A tryptophan on one of the target's helices was the landmark of this site. It shared that helix with a histidine and leucines, and nearby strands offered threonines and a glutamate. The target was a PH domain-containing protein from Desulfocapsaceae, possibly just one domain of it, and the binder was a nanobody.

Target sequence: MKIFIGITQNQEEIQRLLTYQGGTKDSLTELGPFLSQEDALLWLNHLKEKIRNLEELSSMENTSKDGGWYGFTFEQI

Starting nanobody: QVQLQESGGGLVQAGGSLRLSCAASGRVFSIFPLGWYRQAPGKERELVATISIGGSTNYADSVRGRFTIARDNAKNTVYLQMNSLNPEDTAVYYCNAHLGVISRRIPFDYWGQGTQVTVSS

Predicted starting complex, target first:
Amino acid sequence: MKIFIGITQNQEEIQRLLTYQGGTKDSLTELGPFLSQEDALLWLNHLKEKIRNLEELSSMENTSKDGGWYGFTFEQI
Amino acid sequence: QVQLQESGGGLVQAGGSLRLSCAASGRVFSIFPLGWYRQAPGKERELVATISIGGSTNYADSVRGRFTIARDNAKNTVYLQMNSLNPEDTAVYYCNAHLGVISRRIPFDYWGQGTQVTVSS
């Protein structure tokens, strides 16, 4: 079992990443918007330090510095 | 790294009010959803209130309209204002920081030690 984690400015990208990685919809968790990208990164790094077996996914759609940041996790069987 | 400490519990007459506080240690307080749970004797721990990192709130039906959750990120503190208390609100109240991404297979929460609230008739 793999657990994927990431941050993105585009919540719609989360669904595409879930589908591409073969993740289960029931396992999807979303959080946000964070107050800043710095807060989103702090959340991401905190979880990666505390939880083993997380694999980070990079967002391809983060081009606006004014957009909100969201975190997500999902499972792949 | 995140430690939570509740305070503000005690004995109060029915119809009275209490304000619970939960102080958090650590620089990461503002990035977690927060909540209050309670456990009465002989019962399972139940959700009372939650507040998201963006400030959205949710309440159990039994406390809606009487209890208010608020967060103060500058003080690393979450509050529960409890009004119109009745004896059925008697419980140990726990502060919780939920990481918001806990799968059923890898739950990860921080919990406080609890504070007793007792409501006399």
């Amino acid at each position: 079992m793999k657990i994927f984690i990431g941050i993105t400015q585009n919540q719609e990208e989360i669904q595409r990443l879930l589908t591409y990685q073969g993740g289960t919809k029931d396992s999807l968790t979303e959080l946000g918007p964070f107050l800043s990208q710095e807060d989103a990164l702090l959340w991401l790094n905190h979880l990666k330090e505390k939880i083993r077996n997380l694999e980070e996914l990079s967002s391809m759609e983060n081009t606006s510095k004014d957009g909100g940041w969201y975190g997500f996790t999902f499972e792949q069987i | 790294q995140v430690q939570l400490q509740e305070s503000g519990g005690g004995l109060v007459q029915a119809g009275g009010s209490l304000r619970l506080s939960c102080a958090a240690s650590g620089r990461v307080f503002s990035i977690f959803p927060l909540g209050w749970y309670r456990q009465a004797p002989g019962k399972e721990r139940e959700l009372v209130a939650t507040i998201s990192i963006g400030g959205s709130t949710n309440y159990a039906d039994s406390v809606r309209g009487r209890f208010t959750i608020a967060r103060d990120n500058a003080k690393n503190t979450v509050y529960l204002q409890m009004n119109s208390l009745n004896p059925e609100d008697t419980a140990v109240y726990y502060c919780n920081a939920h990481l918001g991404v806990i799968s059923r297979r890898i739950p990860f929460d921080y919990w406080g030690q609890g504070t007793q609230v007792t409501v006399s008739s």

All structures and outcomes here were predicted rather than measured, and real binding may differ. Numbering runs sequentially along each chain, not by an antibody scheme.

At the start, the nanobody's CDR1 lay against that tryptophan, Trp43, and CDR2 touched the target's Leu31 and Phe34. CDR3 stretched from the helix to the target's Glu75.

## Mutant 1: I53P, L99F, Y110W

Together, I53P, L99F and Y110W were predicted to diminish binding relative to the starting design. In CDR2, Ile53 had rested on the target's Leu31 and Phe34. In CDR3, the Leu99 backbone had hydrogen-bonded to target Trp43, and Tyr110 to target His46. The mutant could not be placed reliably, so crowding by the larger rings was only a guess.

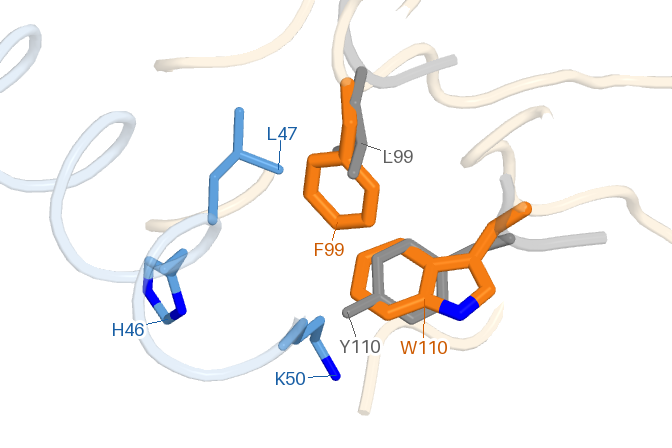
L99F and Y110W beside target His46, Leu47 and Lys50, with old side chains gray, new ones orange and target residues blue. These views use one predicted model apiece and draw its polar contacts as dashes; the description keeps to bonds found in a majority of the models.

## Mutant 2: V28I, F32D, R105Y

The swaps V28I, F32D and R105Y were computed to be unfavorable. In CDR1, Val28 had leaned on target Leu42 and Phe32 had grazed target His46, while Arg105 in CDR3 had formed a salt bridge with target Glu75. Tyrosine could not supply that charge, but without a trustworthy complex the cause stayed open.

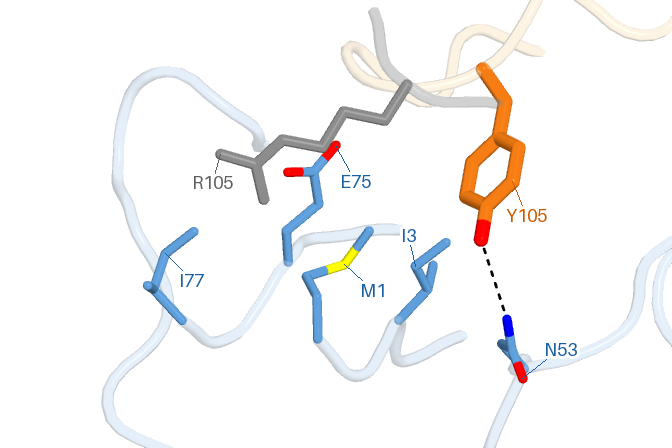
R105Y near target Met1, Ile3 and Glu75.

## Mutant 3: S30Y, R105M

S30Y with R105M left predicted binding about unchanged, and neither was kept. Tyr30 in CDR1 only brushed target Asp39, as serine had. Met105 held the contact with target Met1 but gave up the salt bridge, so either that pairing mattered little at this stage or something offset its loss.

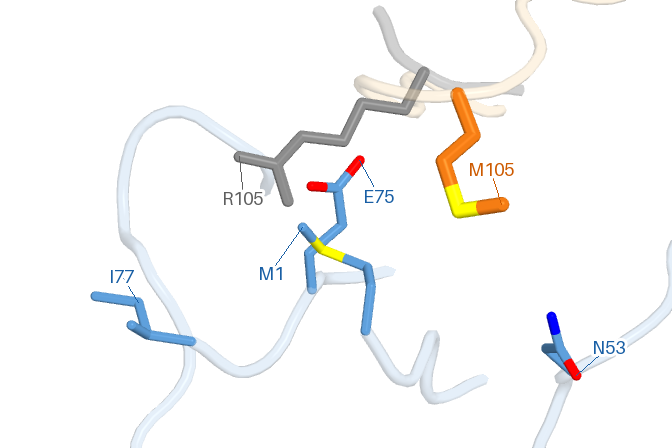
R105M near target Met1 and Glu75.

## Mutant 4: I31Y, F32M, I102V

I31Y, F32M and I102V were predicted to boost binding, and this mutant became the running best. Tyr31 in CDR1 kept isoleucine's contacts with the target's Phe34, Asp39, Leu42 and Trp43, and also reached His46, packing against it and forming a hydrogen bond. The binder's Tyr110 now packed on that histidine too, while Met32 remained marginal.

In CDR3, Ile102 had made no consistent contact, whereas the smaller valine settled against target Leu47, Ile51 and Thr73. An aromatic ring on the helix and a compact hydrophobe beside it both made chemical sense, though their shares could not be separated here.

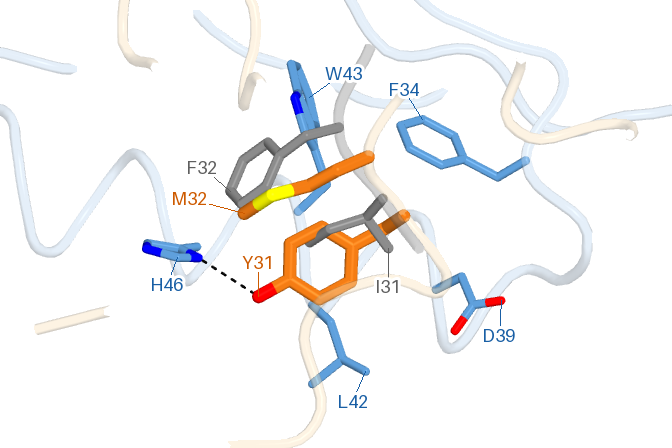
I31Y and F32M with target Phe34, Asp39, Leu42, Trp43 and His46.

## Mutant 5: Y31M, V101L

The mutant carrying Y31M and V101L was far inferior by the score, and no dependable complex emerged. Methionine lacked the ring and hydroxyl that Tyr31 had presented to the helix. Val101 in CDR3 had made a backbone hydrogen bond to target Thr29, which leucine might have disturbed by reshaping the loop.

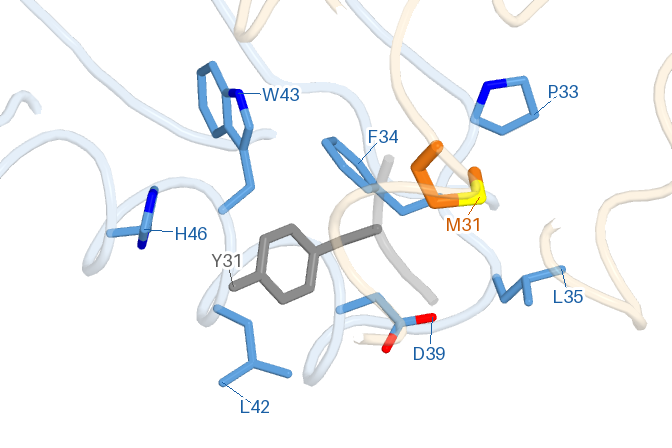
Y31M among target Phe34, Leu42, Trp43 and His46.

## Mutant 6: L99I, V102E

Combining L99I with V102E was computed to be strongly unfavorable. Leu99 had lain against target His46 and Leu47, and Val102 against the largely nonpolar patch next door. The new arrangement was uncertain. Burying a glutamate there was the likelier problem, although isoleucine's branching could have strained the backbone bond to target Trp43.

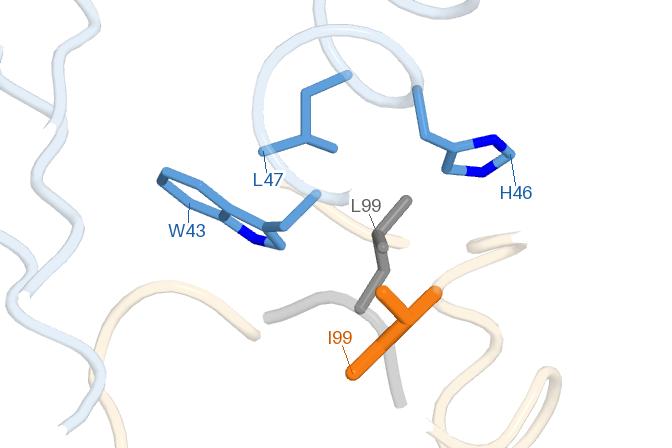
L99I beside target Trp43, His46 and Leu47.

## Mutant 7: P33A, S103A

P33A and S103A gave a design superior by the score, and both were carried forward. Ala33 in CDR1 lost proline's contact with target Leu31, as did the binder's Ile53. In CDR3, Ala103 gave up serine's hydrogen bond to target Glu75 but stayed against it, and gained a backbone bond to target Thr73.

Alongside, the binder's Arg104 picked up target Leu28 and a backbone bond to Thr29, and its neighbor Arg105 added packing on target Glu75. CDR3 seemed to have seated more closely along the strands, though neither swap was tested alone.

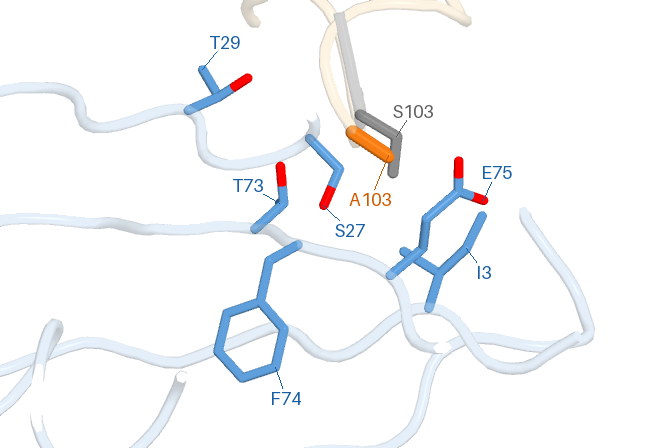
S103A with target Thr29, Thr73, Phe74 and Glu75.

## Mutant 8: Y31I, M32F, R104P

Y31I, M32F and R104P were predicted to diminish binding sharply, leaving no convincing placement. The first two restored the starting residues, removing the tyrosine that had reached target His46. Arg104 had touched target Ser27 and Leu28 and bonded through its backbone to Thr29. Proline, rigid and without an amide hydrogen, may have suited that stretch poorly.

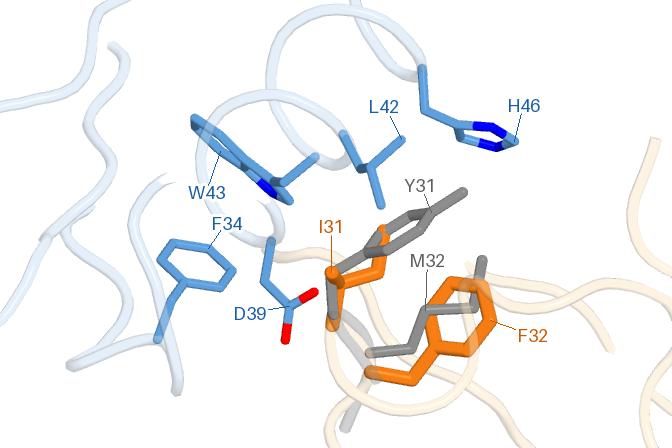
Y31I and M32F near target Phe34, Trp43 and His46.

## Mutant 9: V102T, F108Y

The pair V102T and F108Y was computed to be unfavorable. Tyr108 in CDR3 kept phenylalanine's contacts with target Leu47, Lys50 and Ile51. Thr102, however, left valine's patch of target Ile3, Leu47, Ile51 and Thr73, and only skimmed Thr29 and Glu75. The loop found other contacts, but Val101 and Ala103 lost their backbone bonds. Since threonine is nearly valine's shape, polarity was the plausible culprit.

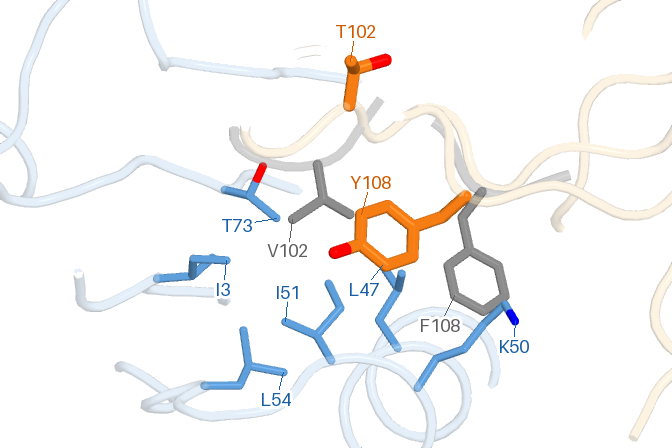
V102T and F108Y with target Leu47, Lys50, Ile51 and Thr73.

## Mutant 10: R105I

On its own, R105I was inferior by the score. Arginine had both packed on target Glu75 and paired with its charge, whereas isoleucine hardly reached it. A new contact between the binder's Ala103 and target Ile3 did not compensate. Given that methionine had been tolerated in an earlier background, reach may have mattered as well as charge.

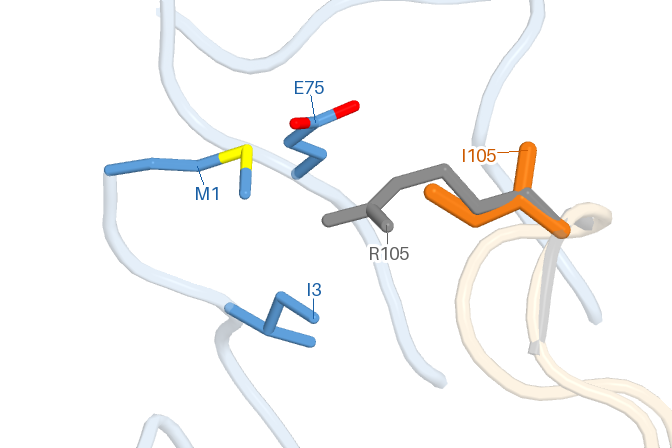
R105I near target Met1, Ile3 and Glu75.

## Mutant 11: S30R, F108Q

With S30R and F108Q, binding was predicted to diminish greatly, and the nanobody had no settled position. In the running best, Ser30 hydrogen-bonded to target Asp39, and Phe108 covered target Leu47, Lys50 and Ile51. Glutamine was probably a poor cover for that greasy surface, and arginine may have been too long to replace serine, despite the nearby acid.

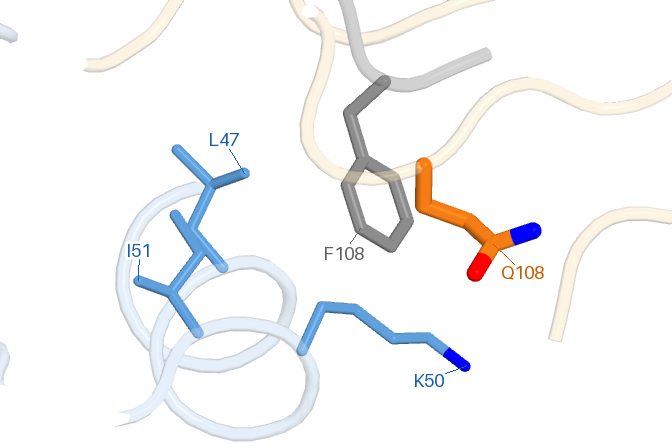
F108Q beside target Leu47, Lys50 and Ile51.

## Mutant 12: Y31N, A103Q, I106M

Y31N, A103Q and I106M were computed to be highly unfavorable, and the new contacts could not be trusted. Asparagine was presumably too small and polar to span tyrosine's patch, while glutamine added bulk where Ala103 lay close to target Thr73 and Glu75. Ile106 in CDR3 had only grazed target Ile3, so it had little contact to lose.

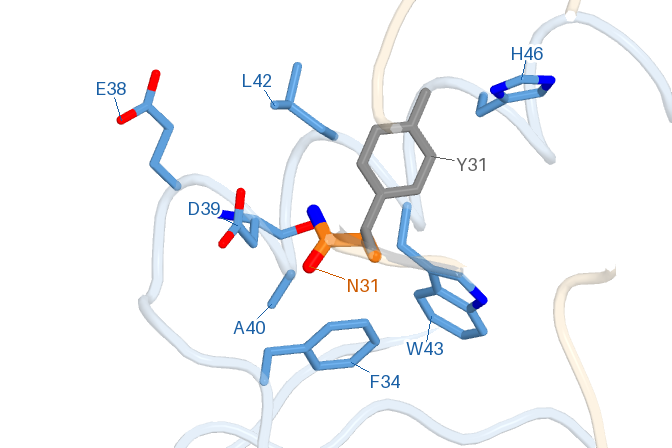
Y31N laid onto the earlier design's pose, among target Phe34, Asp39, Trp43 and His46.

## Mutant 13: R27K, V102L, A103G

R27K, V102L and A103G produced a mutant inferior by the score. Position 27 in CDR1 made no lasting contact with either side chain. Leu102 stayed on target Leu47, Ile51 and Thr73 but lost Ile3, and Gly103 kept its backbone bond but no longer packed on target Glu75. The binder's Arg104 also let go of target Leu28 and Thr29, suggesting that extra bulk or flexibility had loosened the loop.

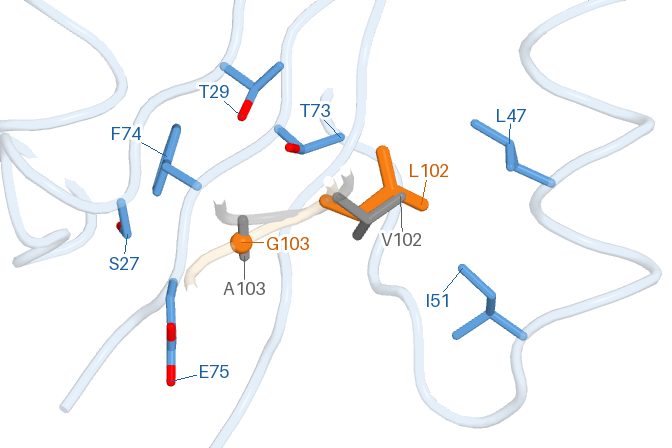
V102L and A103G with target Thr29, Leu47, Ile51, Thr73 and Glu75.

## Mutant 14: Y31R, V101I, A103T

The combination of Y31R, V101I and A103T was predicted to diminish binding severely. No credible complex was available to explain why. Arginine replaced the ring beside target Phe34 and Trp43 with a flexible, charged chain, and the other swaps enlarged residues whose backbones had bonded to target Thr29 and Thr73. Any of these could have contributed.

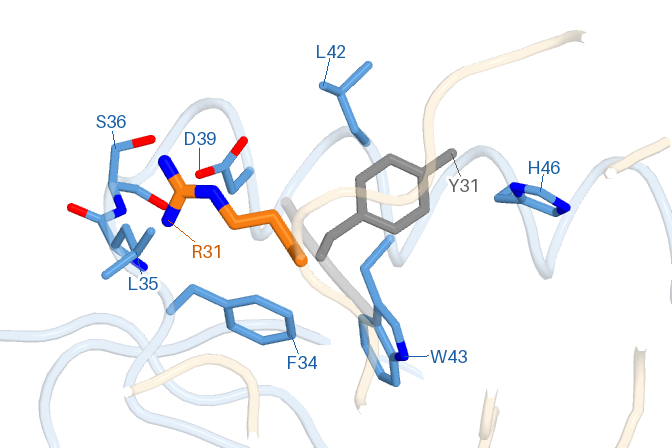
Y31R laid onto the earlier design's pose, near target Phe34, Asp39, Trp43 and His46.

## Mutant 15: Y31F, R105K

Y31F plus R105K was computed to be unfavorable. Lys105 preserved both the packing and the salt bridge at target Glu75. Phe31 stayed on target Phe34, Leu42, Trp43 and His46, but lost the Asp39 contact and the hydrogen bond to His46. The binder's Tyr110 also stopped packing on that histidine, so suspicion fell on the missing hydroxyl.

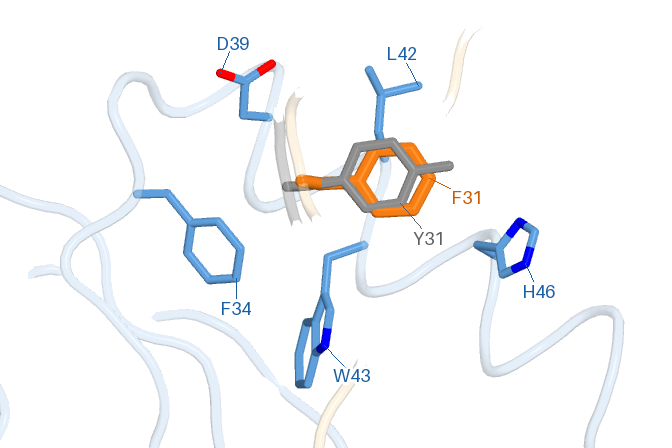
Y31F with target Phe34, Asp39, Leu42, Trp43 and His46.

## Mutant 16: Y31F

Y31F alone was far inferior to the running best by the score. The same contacts disappeared, and in addition Leu99 came off target Leu47 and Arg105 stopped packing on target Glu75. This isolated the hydroxyl, which appeared to anchor the ring at target His46 and steady the wider interface. Why the loss was milder alongside R105K was not clear, though that mutant had retained those last two contacts.

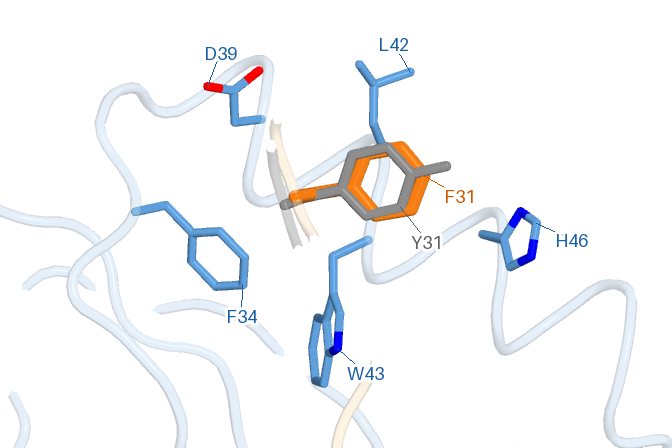
Y31F beside target Asp39, Trp43 and His46.

## Mutant 17: R104I, R105K, Y110G

R104I, R105K and Y110G were together computed to be very unfavorable, with no reliable binding geometry. Glycine removed the side chain with which Tyr110 had packed and hydrogen-bonded against target His46. Isoleucine may also have fitted poorly where Arg104 had run along target Ser27, Leu28 and Thr29. Lys105, which had kept the salt bridge before, was the least likely cause.

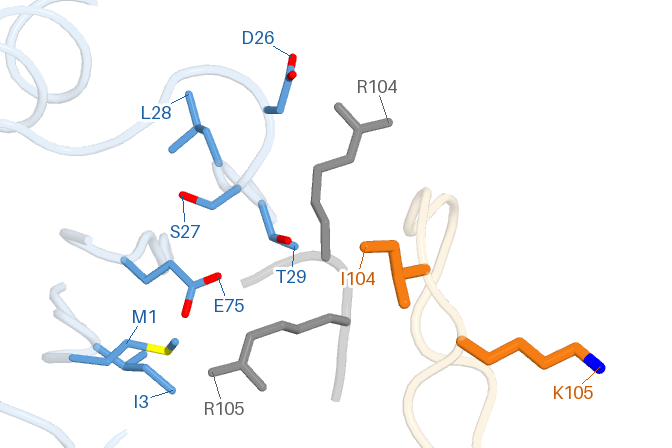
R104I and R105K laid onto the earlier design's pose, near target Ser27, Leu28, Thr29 and Glu75.

## Mutant 18: P107R

P107R was predicted to boost binding and was kept. Neither proline nor arginine at this CDR3 position touched the target consistently. Elsewhere, the binder's Ile53 regained target Leu31, and Val102 lost target Ile3. These contacts did not explain the gain, though removing proline may have let the loop relax.

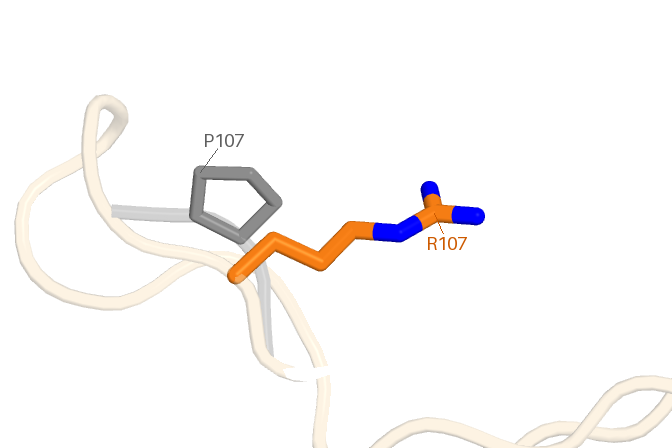
P107R, with no target residue close enough to draw.

## The final design and what the target favored

The best design overall was mutant 18, carrying I31Y, F32M, P33A, I102V, S103A and P107R. It was far superior to the start by the score, although its interface was predicted with only moderate confidence.

Final nanobody: QVQLQESGGGLVQAGGSLRLSCAASGRVFSYMALGWYRQAPGKERELVATISIGGSTNYADSVRGRFTIARDNAKNTVYLQMNSLNPEDTAVYYCNAHLGVVARRIRFDYWGQGTQVTVSS

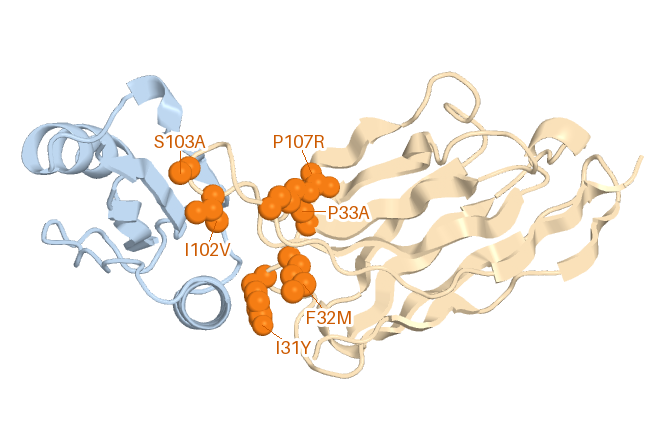
The whole final complex, with the target pale blue, the binder pale orange and side chains that differ from the start as orange spheres.

The predictions most clearly favored tyrosine at binder position 31, with its ring on the patch around target Trp43 and a hydrogen bond to His46. Along the same helix, they favored keeping the binder's Leu99, Phe108 and Tyr110, although these were only changed alongside other swaps. A compact hydrophobe, valine, suited position 102 against target Leu47, Ile51 and Thr73.

At the strands, the favored CDR3 made backbone bonds from Val101 and Arg104 to target Thr29, and from a small Ala103 to target Thr73. A long, positive side chain at 105 suited target Glu75, and arginine was preferred to proline at 107, away from the contacts. The predictions argued against any loss of the Tyr31 hydroxyl and, less directly, against polar residues at 102, stripping the rings from 108 or 110, and bulk, glycine or proline where CDR3 bonded to the strands.